# Swaps in an antibody Fv against an anti-sigma factor antagonist

Target, an anti-sigma factor antagonist or one domain of it: MELSSKTEDQVRIVTVKDTRIDAAVAIEFKDAMRAATDDGPDLVVLDLAAVGFIDSSGLGAIVAAMKHLAPQRKLALAGLTPPVDKVFRLTRMDSVFSLYPTLDDARSALAT

Starting antibody Fv: VH: QVQLKQSDAELVKPGASVKISCKASGYTSEAEEMHWVKQKPEQGLDWIGYINTESGITKYNEKFKDKVTLTADKSSSTASMHLNSLTSEDSAVYFCKRAYFSLHYWGQGTTLTVSS VL: DILMTQSHKFMSTSVGDRVSITCKASQDIFFGLAWYQQKPGRSPKVLIYSATSRYTGVPDRFTGSGSGTDFTLTISNVQSEDLTDYFCQQGLSGPLTFGVGTKLELK

The predicted pose of the binder on its target:
């Protein structure tokens, strides 16, 4: 599981490099997210544009990352591909997370 | 830009049926669920249910399942709510609403008045 | 069903003040809460989604906070156009449910 991160204009952007977040990598993803967000600004965006698949363990790992950052830090998600977006909609997790079609949309929404 | 345009206000008699429509325009996306909400004067909002406009699958709030039928016509981008056996308790403003990611869209509302 | 409780139907304030409107969920909904503003005769307008995220075009004087069961909408520097109704809604579990609303009035 490979993540990259950078900080732009008081937002930490974490990019998932792998195409899957599933049971095989869920623990590694949680650890990598924690490392990528151990410090930094209050706003964190997870860029999922490369991710084509998540299962219940992958979703649980993203929820765990959100819970670890809360309440002080906000986790937003950007670039959800159609299969991943469907998982969030079917589980109603689209009500829980701030979701943006693209990273640029997230930047525009958070750049105040 | 998504717009949701609802049908005009209705004045109907008890025991009748009515159809309230919601036409979507300016679509940019894969938004599939059309939700319906009831608001009685000076009361809160009640979620009625939704229809998936692609598959036709519906979900109803149990308190409305015998009152309401939701349908959708993909070719006209129109969702409809059918209310049967109307009583004065059905007098309300009815809204359609839709979400695409964190974007939320509401219709203008349709006032239903059930009166003798 | 998840009950959404807004404990105050009415709150009085003055232009320029800070006011906080509360909403309590009967069970844990994480961040799955939205705040709506509704003016008379109009459809609801989303202010806050995912408990803390301001909707596009909403002034920064509107702030959502909280998670789990306890949520707050704070309006700093209240303007005259803010003197209207506010509802919370949970979006996590069907049936989706709303608070009864809080009407913000001029003191």

The site combined a hydrophobic helical surface (Val63, Met66, Met93, Val96), charged residues including Arg89, Arg92 and Asp94, and a loop running from Phe97 to Pro101. Target residues carry no prefix here, while H: and L: mark the antibody's heavy and light chains, each numbered sequentially.

All structures and effects came from comparing predicted interfaces, and none was measured. Each step was made on the running best and judged against it.

## 1. H:Glu33 to Trp

Swapping H:Glu33 to Trp in CDR-H1 was expected to hurt badly. The glutamate had formed a salt bridge with Arg92, and with tryptophan the complex could not be modelled reliably. Losing the charge, adding a bulky ring, or both may have been responsible. Glutamate stayed.

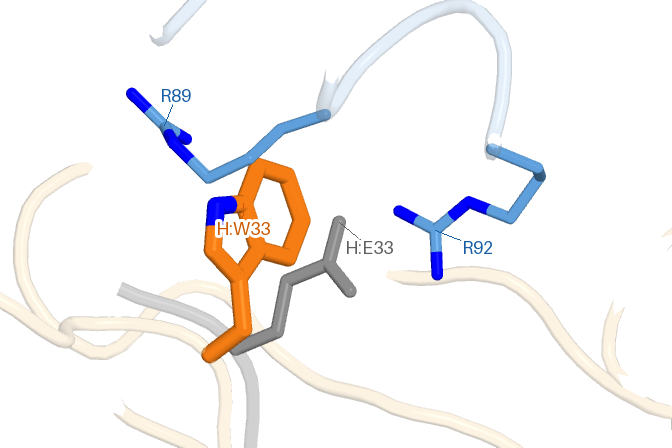
H:Glu33 to Trp, overlaid on the earlier pose near Arg89 and Arg92, with the old side chain gray, the new one orange and target residues blue. Only one of the repeated predictions is pictured each time, with dashes for its possible hydrogen bonds; a bond that most other predictions lack is treated as absent in the text.

## 2. H:Ala99 to Lys

With H:Ala99 changed to Lys in CDR-H3, the design outperformed the start in silico and became the running best. Alanine had made no consistent contact, whereas lysine hydrogen-bonded to the backbone of Asp94. H:Tyr100 also settled against Pro101. Lysine's length probably let its amine reach a carbonyl that had been out of range.

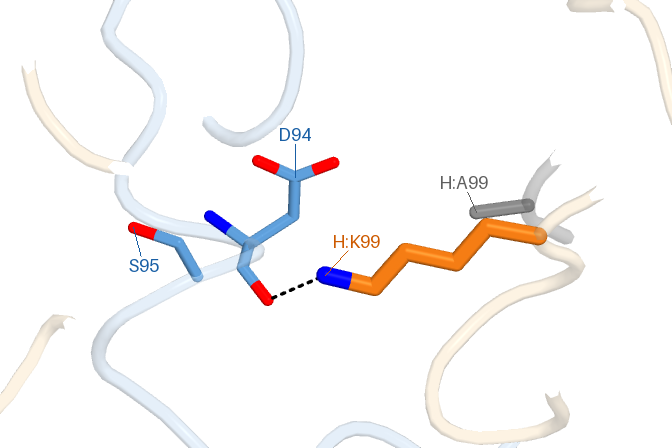
H:Ala99 to Lys, with Asp94 and Ser95.

## 3. L:Phe31 to Leu

Changing L:Phe31 to Leu in CDR-L1 made no appreciable predicted difference. The ring had rested on Met66 and Ala70, and leucine lay against Met66 and Val96. This patch seemed to accept either hydrophobic shape. Phenylalanine was retained.

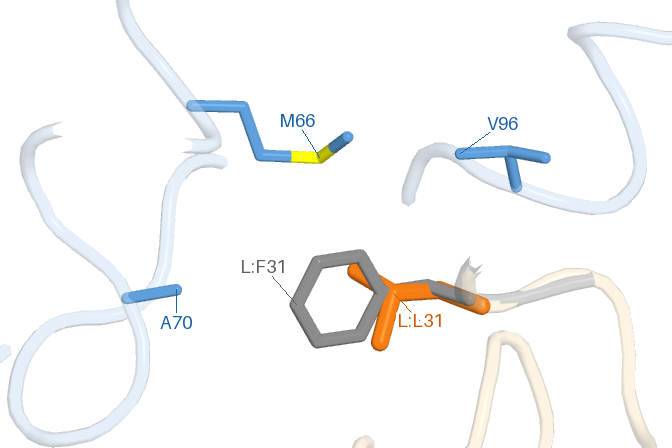
L:Phe31 to Leu, with Met66, Ala70 and Val96.

## 4. L:Gly94 to Leu

The swap of L:Gly94 to Leu in CDR-L3 was expected to help, and it joined the running best. Glycine had only grazed Arg92, while leucine packed against it. Arginine has a hydrocarbon stem beneath its charged tip, so a nonpolar side chain could plausibly add useful contact there.

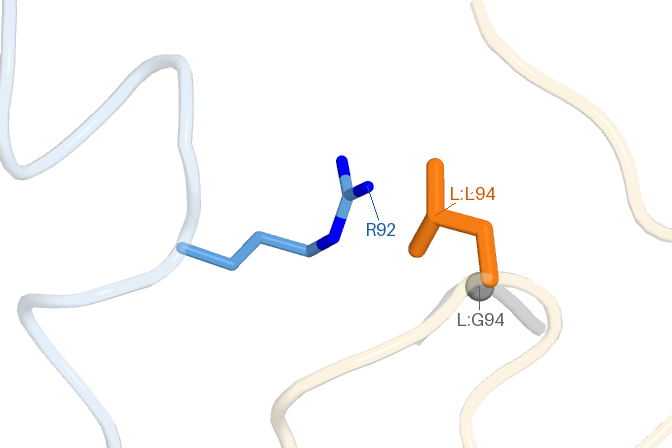
L:Gly94 to Leu, with Arg92.

## 5. L:Ser50 to Arg

Taking L:Ser50 to Arg in CDR-L2 gave a design that underperformed severely in silico. Serine had hydrogen-bonded to the backbone of Ser95, Val96 and Phe97, but the arginine variant had no dependable binding geometry. A position so close to the target's main chain probably lacked room for a long side chain. The swap was dropped.

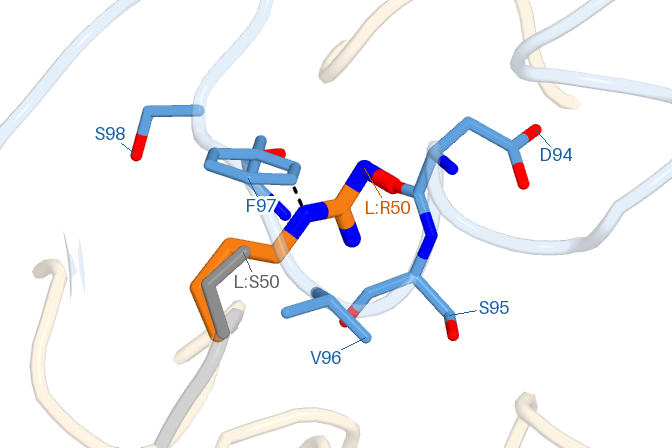
L:Ser50 to Arg, with the target stretch from Asp94 to Ser98.

## 6. L:Phe30 to Leu

The CDR-L1 swap L:Phe30 to Leu outperformed the running best in silico and was carried forward. Leucine kept the ring's contacts with Met93 and Val96 and gave up the one with Lys67. Nearby, L:Ser50 came to rest against Phe97. The smaller side chain may have let the light chain sit more snugly.

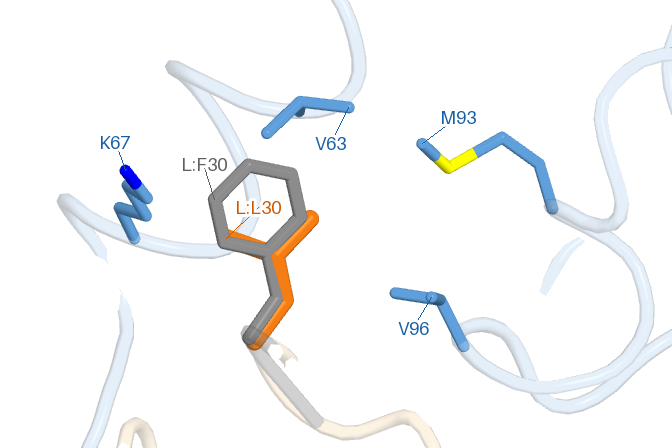
L:Phe30 to Leu, with Val63, Lys67, Met93 and Val96.

## 7. L:Gly32 to Tyr and L:Thr52 to Lys

Together, L:Gly32 to Tyr in CDR-L1 and L:Thr52 to Lys in CDR-L2 were expected to hurt greatly. Glycine had brushed Ser95 and Val96, and the threonine's backbone had hydrogen-bonded to Lys74. The variant yielded no trustworthy arrangement of the complex. Tyrosine may have crowded the helix, or the new lysine may have repelled Lys74, but neither swap was tested alone. Both were discarded.

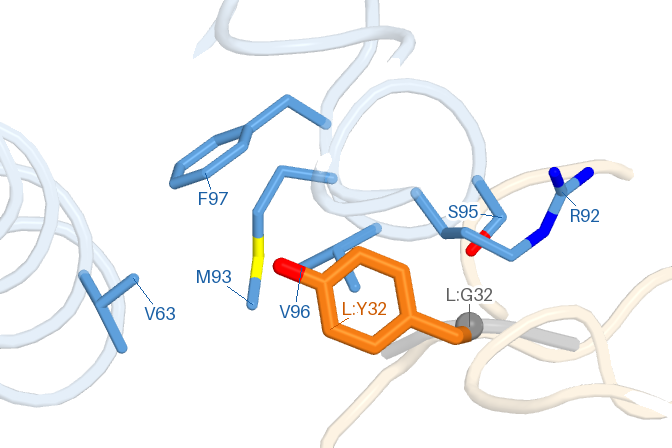
L:Gly32 to Tyr, overlaid on the earlier pose, with Val63, Arg92, Met93, Ser95, Val96 and Phe97.

## 8. L:Ser50 to Met

With L:Ser50 changed to Met, the design underperformed by a wide margin in silico. Methionine lay against Val96, Phe97 and Ser98, but serine's hydrogen bonds to the target backbone disappeared, and L:Phe31 lost touch with Val96. Taken with step 5, this suggested a need for a small hydrogen-bonding side chain, so serine stayed.

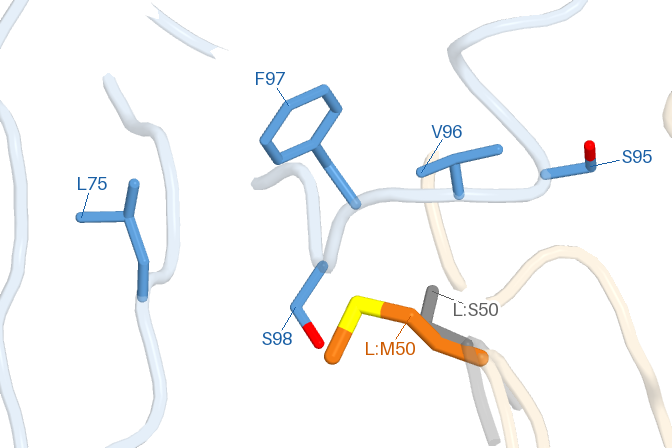
L:Ser50 to Met, with Leu75 and Ser95 through Ser98.

## 9. L:Ser53 to Asn

Swapping L:Ser53 to Asn in CDR-L2 was expected to be neutral. Serine's hydrogen bond to Ser98 gave way to glancing contact with Lys74 and Ser98. That bond therefore seemed dispensable, at least with another compact polar residue in place. The running best was unchanged.

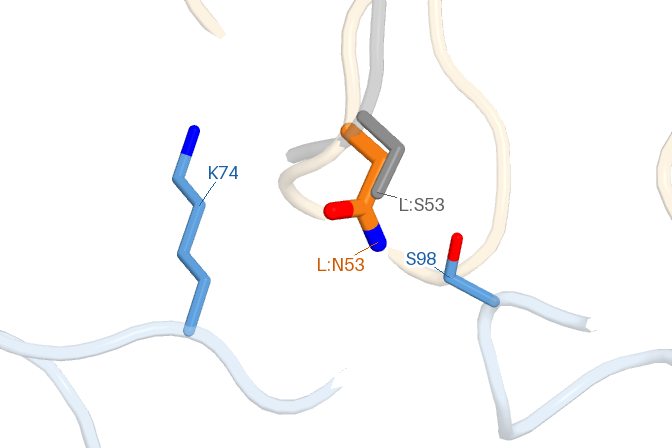
L:Ser53 to Asn, with Lys74 and Ser98.

## 10. H:Phe101 to Trp

The variant taking H:Phe101 to Trp in CDR-H3 matched the running best in silico. Both rings covered Leu80, Leu99, Tyr100 and Pro101, although tryptophan missed Asp85. H:Ser102 gained contact with the target's Tyr100 while H:Tyr100 left Pro101, and these shifts may have balanced out. Phenylalanine was kept.

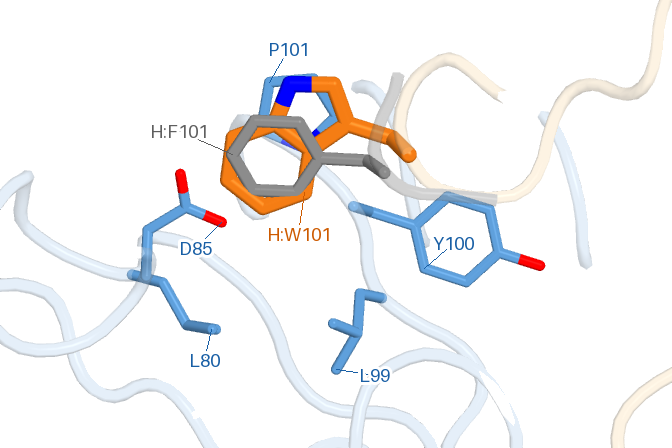
H:Phe101 to Trp, with Leu80, Asp85, Leu99, Tyr100 and Pro101.

## 11. H:Phe101 to Leu

Changing H:Phe101 to Leu was expected to hurt. Leucine still touched Leu99, Tyr100 and Pro101 but no longer reached Leu80 or Asp85. H:Tyr100 slipped off Pro101, and backbone hydrogen bonds from H:Ser102 to Leu99 and from L:Gly91 to Arg92 were lost. A broad ring apparently helped seat the surrounding loops as well, and the swap was not adopted.

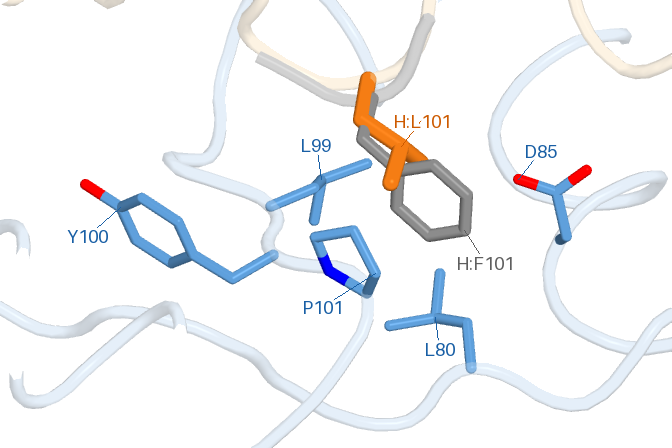
H:Phe101 to Leu, with Leu80, Asp85, Leu99, Tyr100 and Pro101.

## 12. L:Leu92 to Asn

In CDR-L3, L:Leu92 to Asn underperformed in silico. Leucine had leaned on Arg92, whereas asparagine hydrogen-bonded to Ser95, and L:Ser50 added a bond to the Ser98 backbone. Polar groups must shed water to pair up, which may explain why the new bonds did not repay the lost packing. Leucine remained.

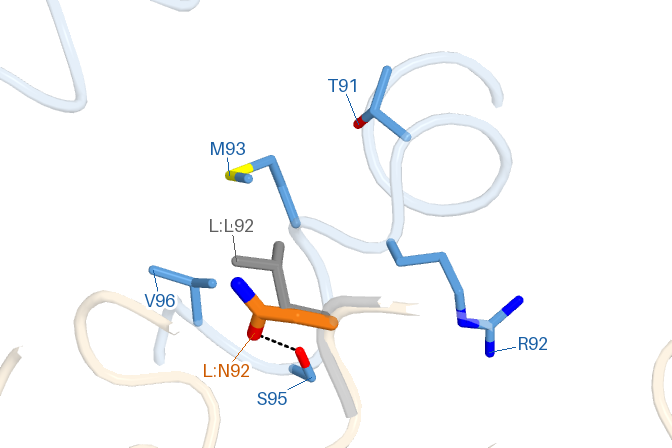
L:Leu92 to Asn, with Thr91, Arg92, Met93, Ser95 and Val96.

## 13. H:Phe101 to His and L:Leu96 to Tyr

Pairing H:Phe101 to His with L:Leu96 to Tyr in CDR-L3 was expected to hurt, and neither was kept. Histidine hydrogen-bonded to Asp85 and touched Arg89 and Leu99, but left Leu80, Tyr100 and Pro101. H:Tyr100 moved from Pro101 to Arg89, H:Ser102 lost its bonds to Leu99, and L:Leu30 picked up Met66 and Lys67. L:Tyr96, like the leucine before it, only skimmed Arg92. The rearranged CDR-H3 was the likelier cause, though the swaps were not separated.

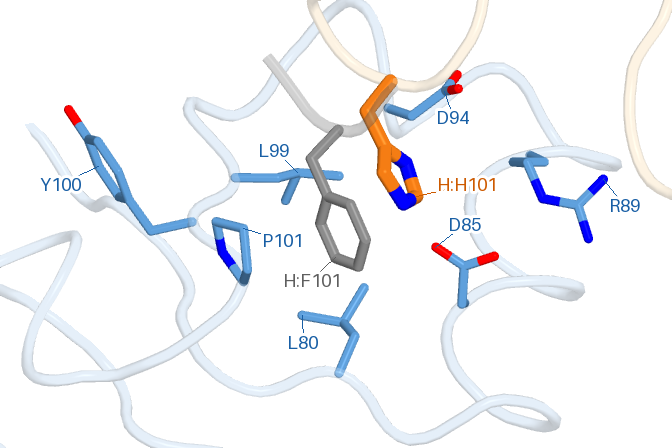
H:Phe101 to His, with Leu80, Asp85, Arg89, Asp94, Leu99, Tyr100 and Pro101.

## 14. L:Ser53 to Arg

The design with L:Ser53 changed to Arg underperformed in silico and was set aside. In place of serine's bond to Ser98, arginine made only faint contact with Leu43, Lys74, Ser98, Tyr100 and Leu110. L:Thr52 also lost its backbone bond to Lys74. Since asparagine had been tolerated, the likely problem was extra length or positive charge beside Lys74.

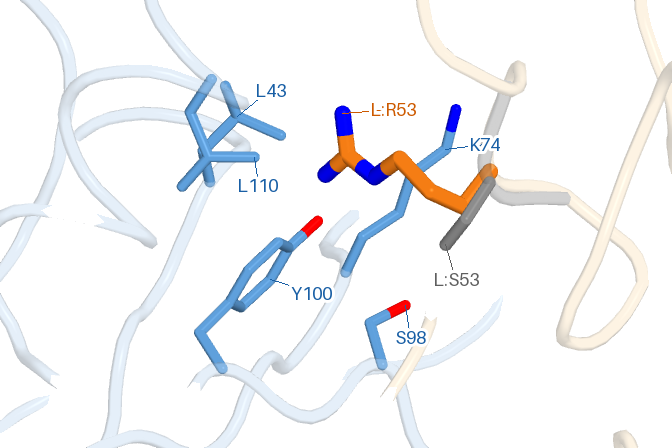
L:Ser53 to Arg, with Leu43, Lys74, Ser98, Tyr100 and Leu110.

## 15. L:Leu94 to Glu and L:Leu96 to Glu

The CDR-L3 pair L:Leu94 to Glu and L:Leu96 to Glu was expected to help, and both entered the running best. L:Glu94 replaced packing on Arg92 with a salt bridge, while L:Glu96 lost leucine's light touch on Arg92 and held no lasting contact. L:Leu30 reached Val63, L:Ser50 bonded to the Ser98 backbone, and the backbone of L:Leu92 bonded to Ser95, although L:Gly91 lost its bond to Arg92. The salt bridge was a plausible source of the gain, but neither swap could be credited alone.

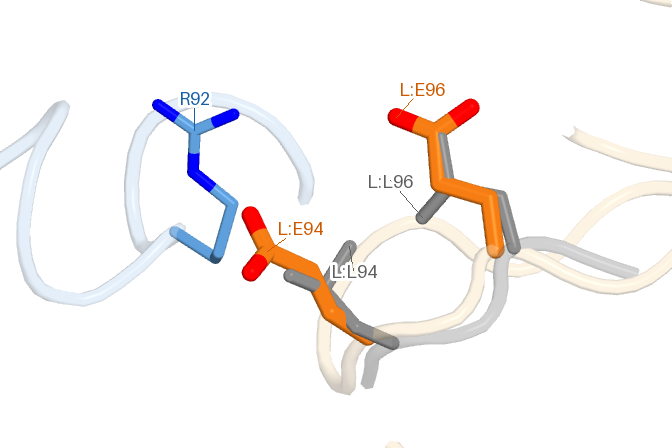
L:Leu94 to Glu and L:Leu96 to Glu, with Arg92.

## 16. L:Leu30 to Val

Shortening L:Leu30 to Val left the design level with the running best in silico. Valine kept Val96 but fell short of Val63 and Met93, so those leucine contacts appeared not to be essential. Leucine stayed in place.

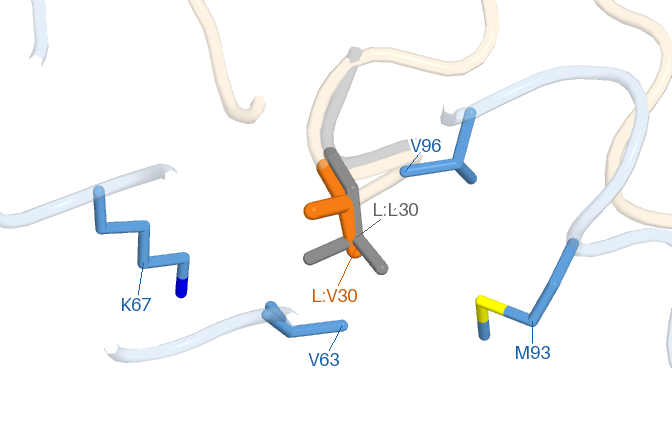
L:Leu30 to Val, with Val63, Lys67, Met93 and Val96.

## 17. H:Lys99 to Ala and L:Glu94 to Gly

The combination of H:Lys99 to Ala and L:Glu94 to Gly was expected to hurt substantially. Restoring these starting residues removed the hydrogen bond to the Asp94 backbone and the light chain's salt bridge to Arg92. L:Leu92 gained contact with Val96, evidently too little to compensate. The result agreed with steps 2 and 4, though it did not apportion the loss. Neither swap was retained.

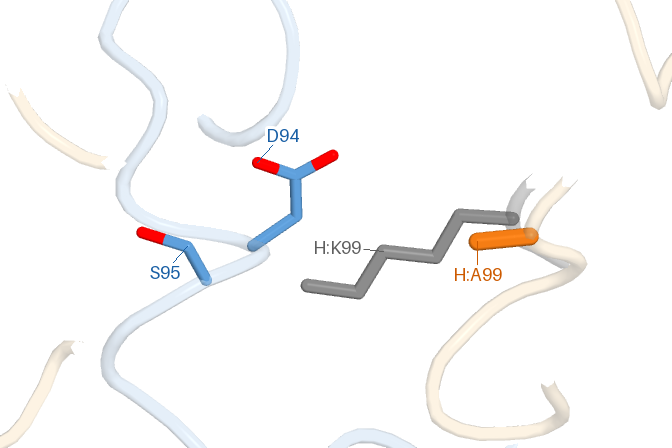
H:Lys99 to Ala, with Asp94 and Ser95.

## The best design

The design from step 15 was the best overall and far outperformed the start in silico, with a confidently predicted interface. Its net changes were H:Ala99 to Lys, L:Phe30 to Leu, L:Gly94 to Glu and L:Leu96 to Glu.

Final sequence: VH: QVQLKQSDAELVKPGASVKISCKASGYTSEAEEMHWVKQKPEQGLDWIGYINTESGITKYNEKFKDKVTLTADKSSSTASMHLNSLTSEDSAVYFCKRKYFSLHYWGQGTTLTVSS VL: DILMTQSHKFMSTSVGDRVSITCKASQDILFGLAWYQQKPGRSPKVLIYSATSRYTGVPDRFTGSGSGTDFTLTISNVQSEDLTDYFCQQGLSEPETFGVGTKLELK

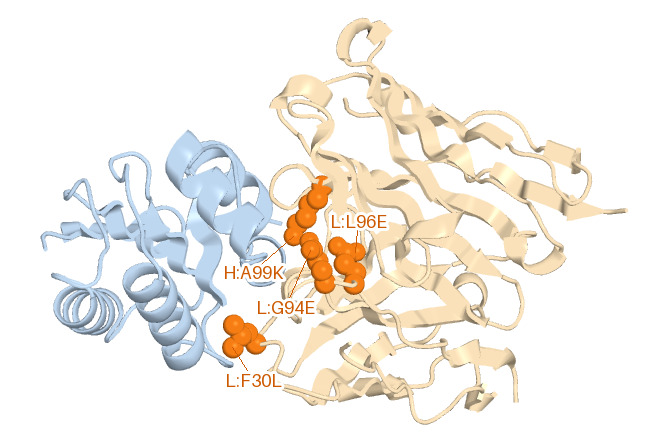
The whole final complex, with the target pale blue, the binder pale orange and the side chains that differ from the start as orange spheres.

## What this target wants from a binder

The predictions favored surrounding Arg92 with acidic side chains at H:33 and L:94 and a hydrophobic one at L:92. H:Glu32 paired with Arg89 in the final model but was never varied, and the contribution of L:Glu96 remained unresolved.

Along the target's backbone, the models favored lysine at H:99 to reach Asp94 and serine at L:50 to bond with Val96 through Ser98. A large hydrophobic ring at H:101, either phenylalanine or tryptophan, suited the Leu99 to Pro101 surface, beside the bonds from H:Ser102 to Leu99. The helical patch preferred an aliphatic residue at L:30 and accepted phenylalanine or leucine at L:31, while L:53 tolerated serine or asparagine.

The predictions argued most strongly against tryptophan at H:33, long side chains at L:50, tyrosine at L:32 combined with lysine at L:52, and stripping H:99 and L:94 back together. They also disfavored arginine at L:53, leucine at H:101, and trading the packing at L:92 for a hydrogen bond.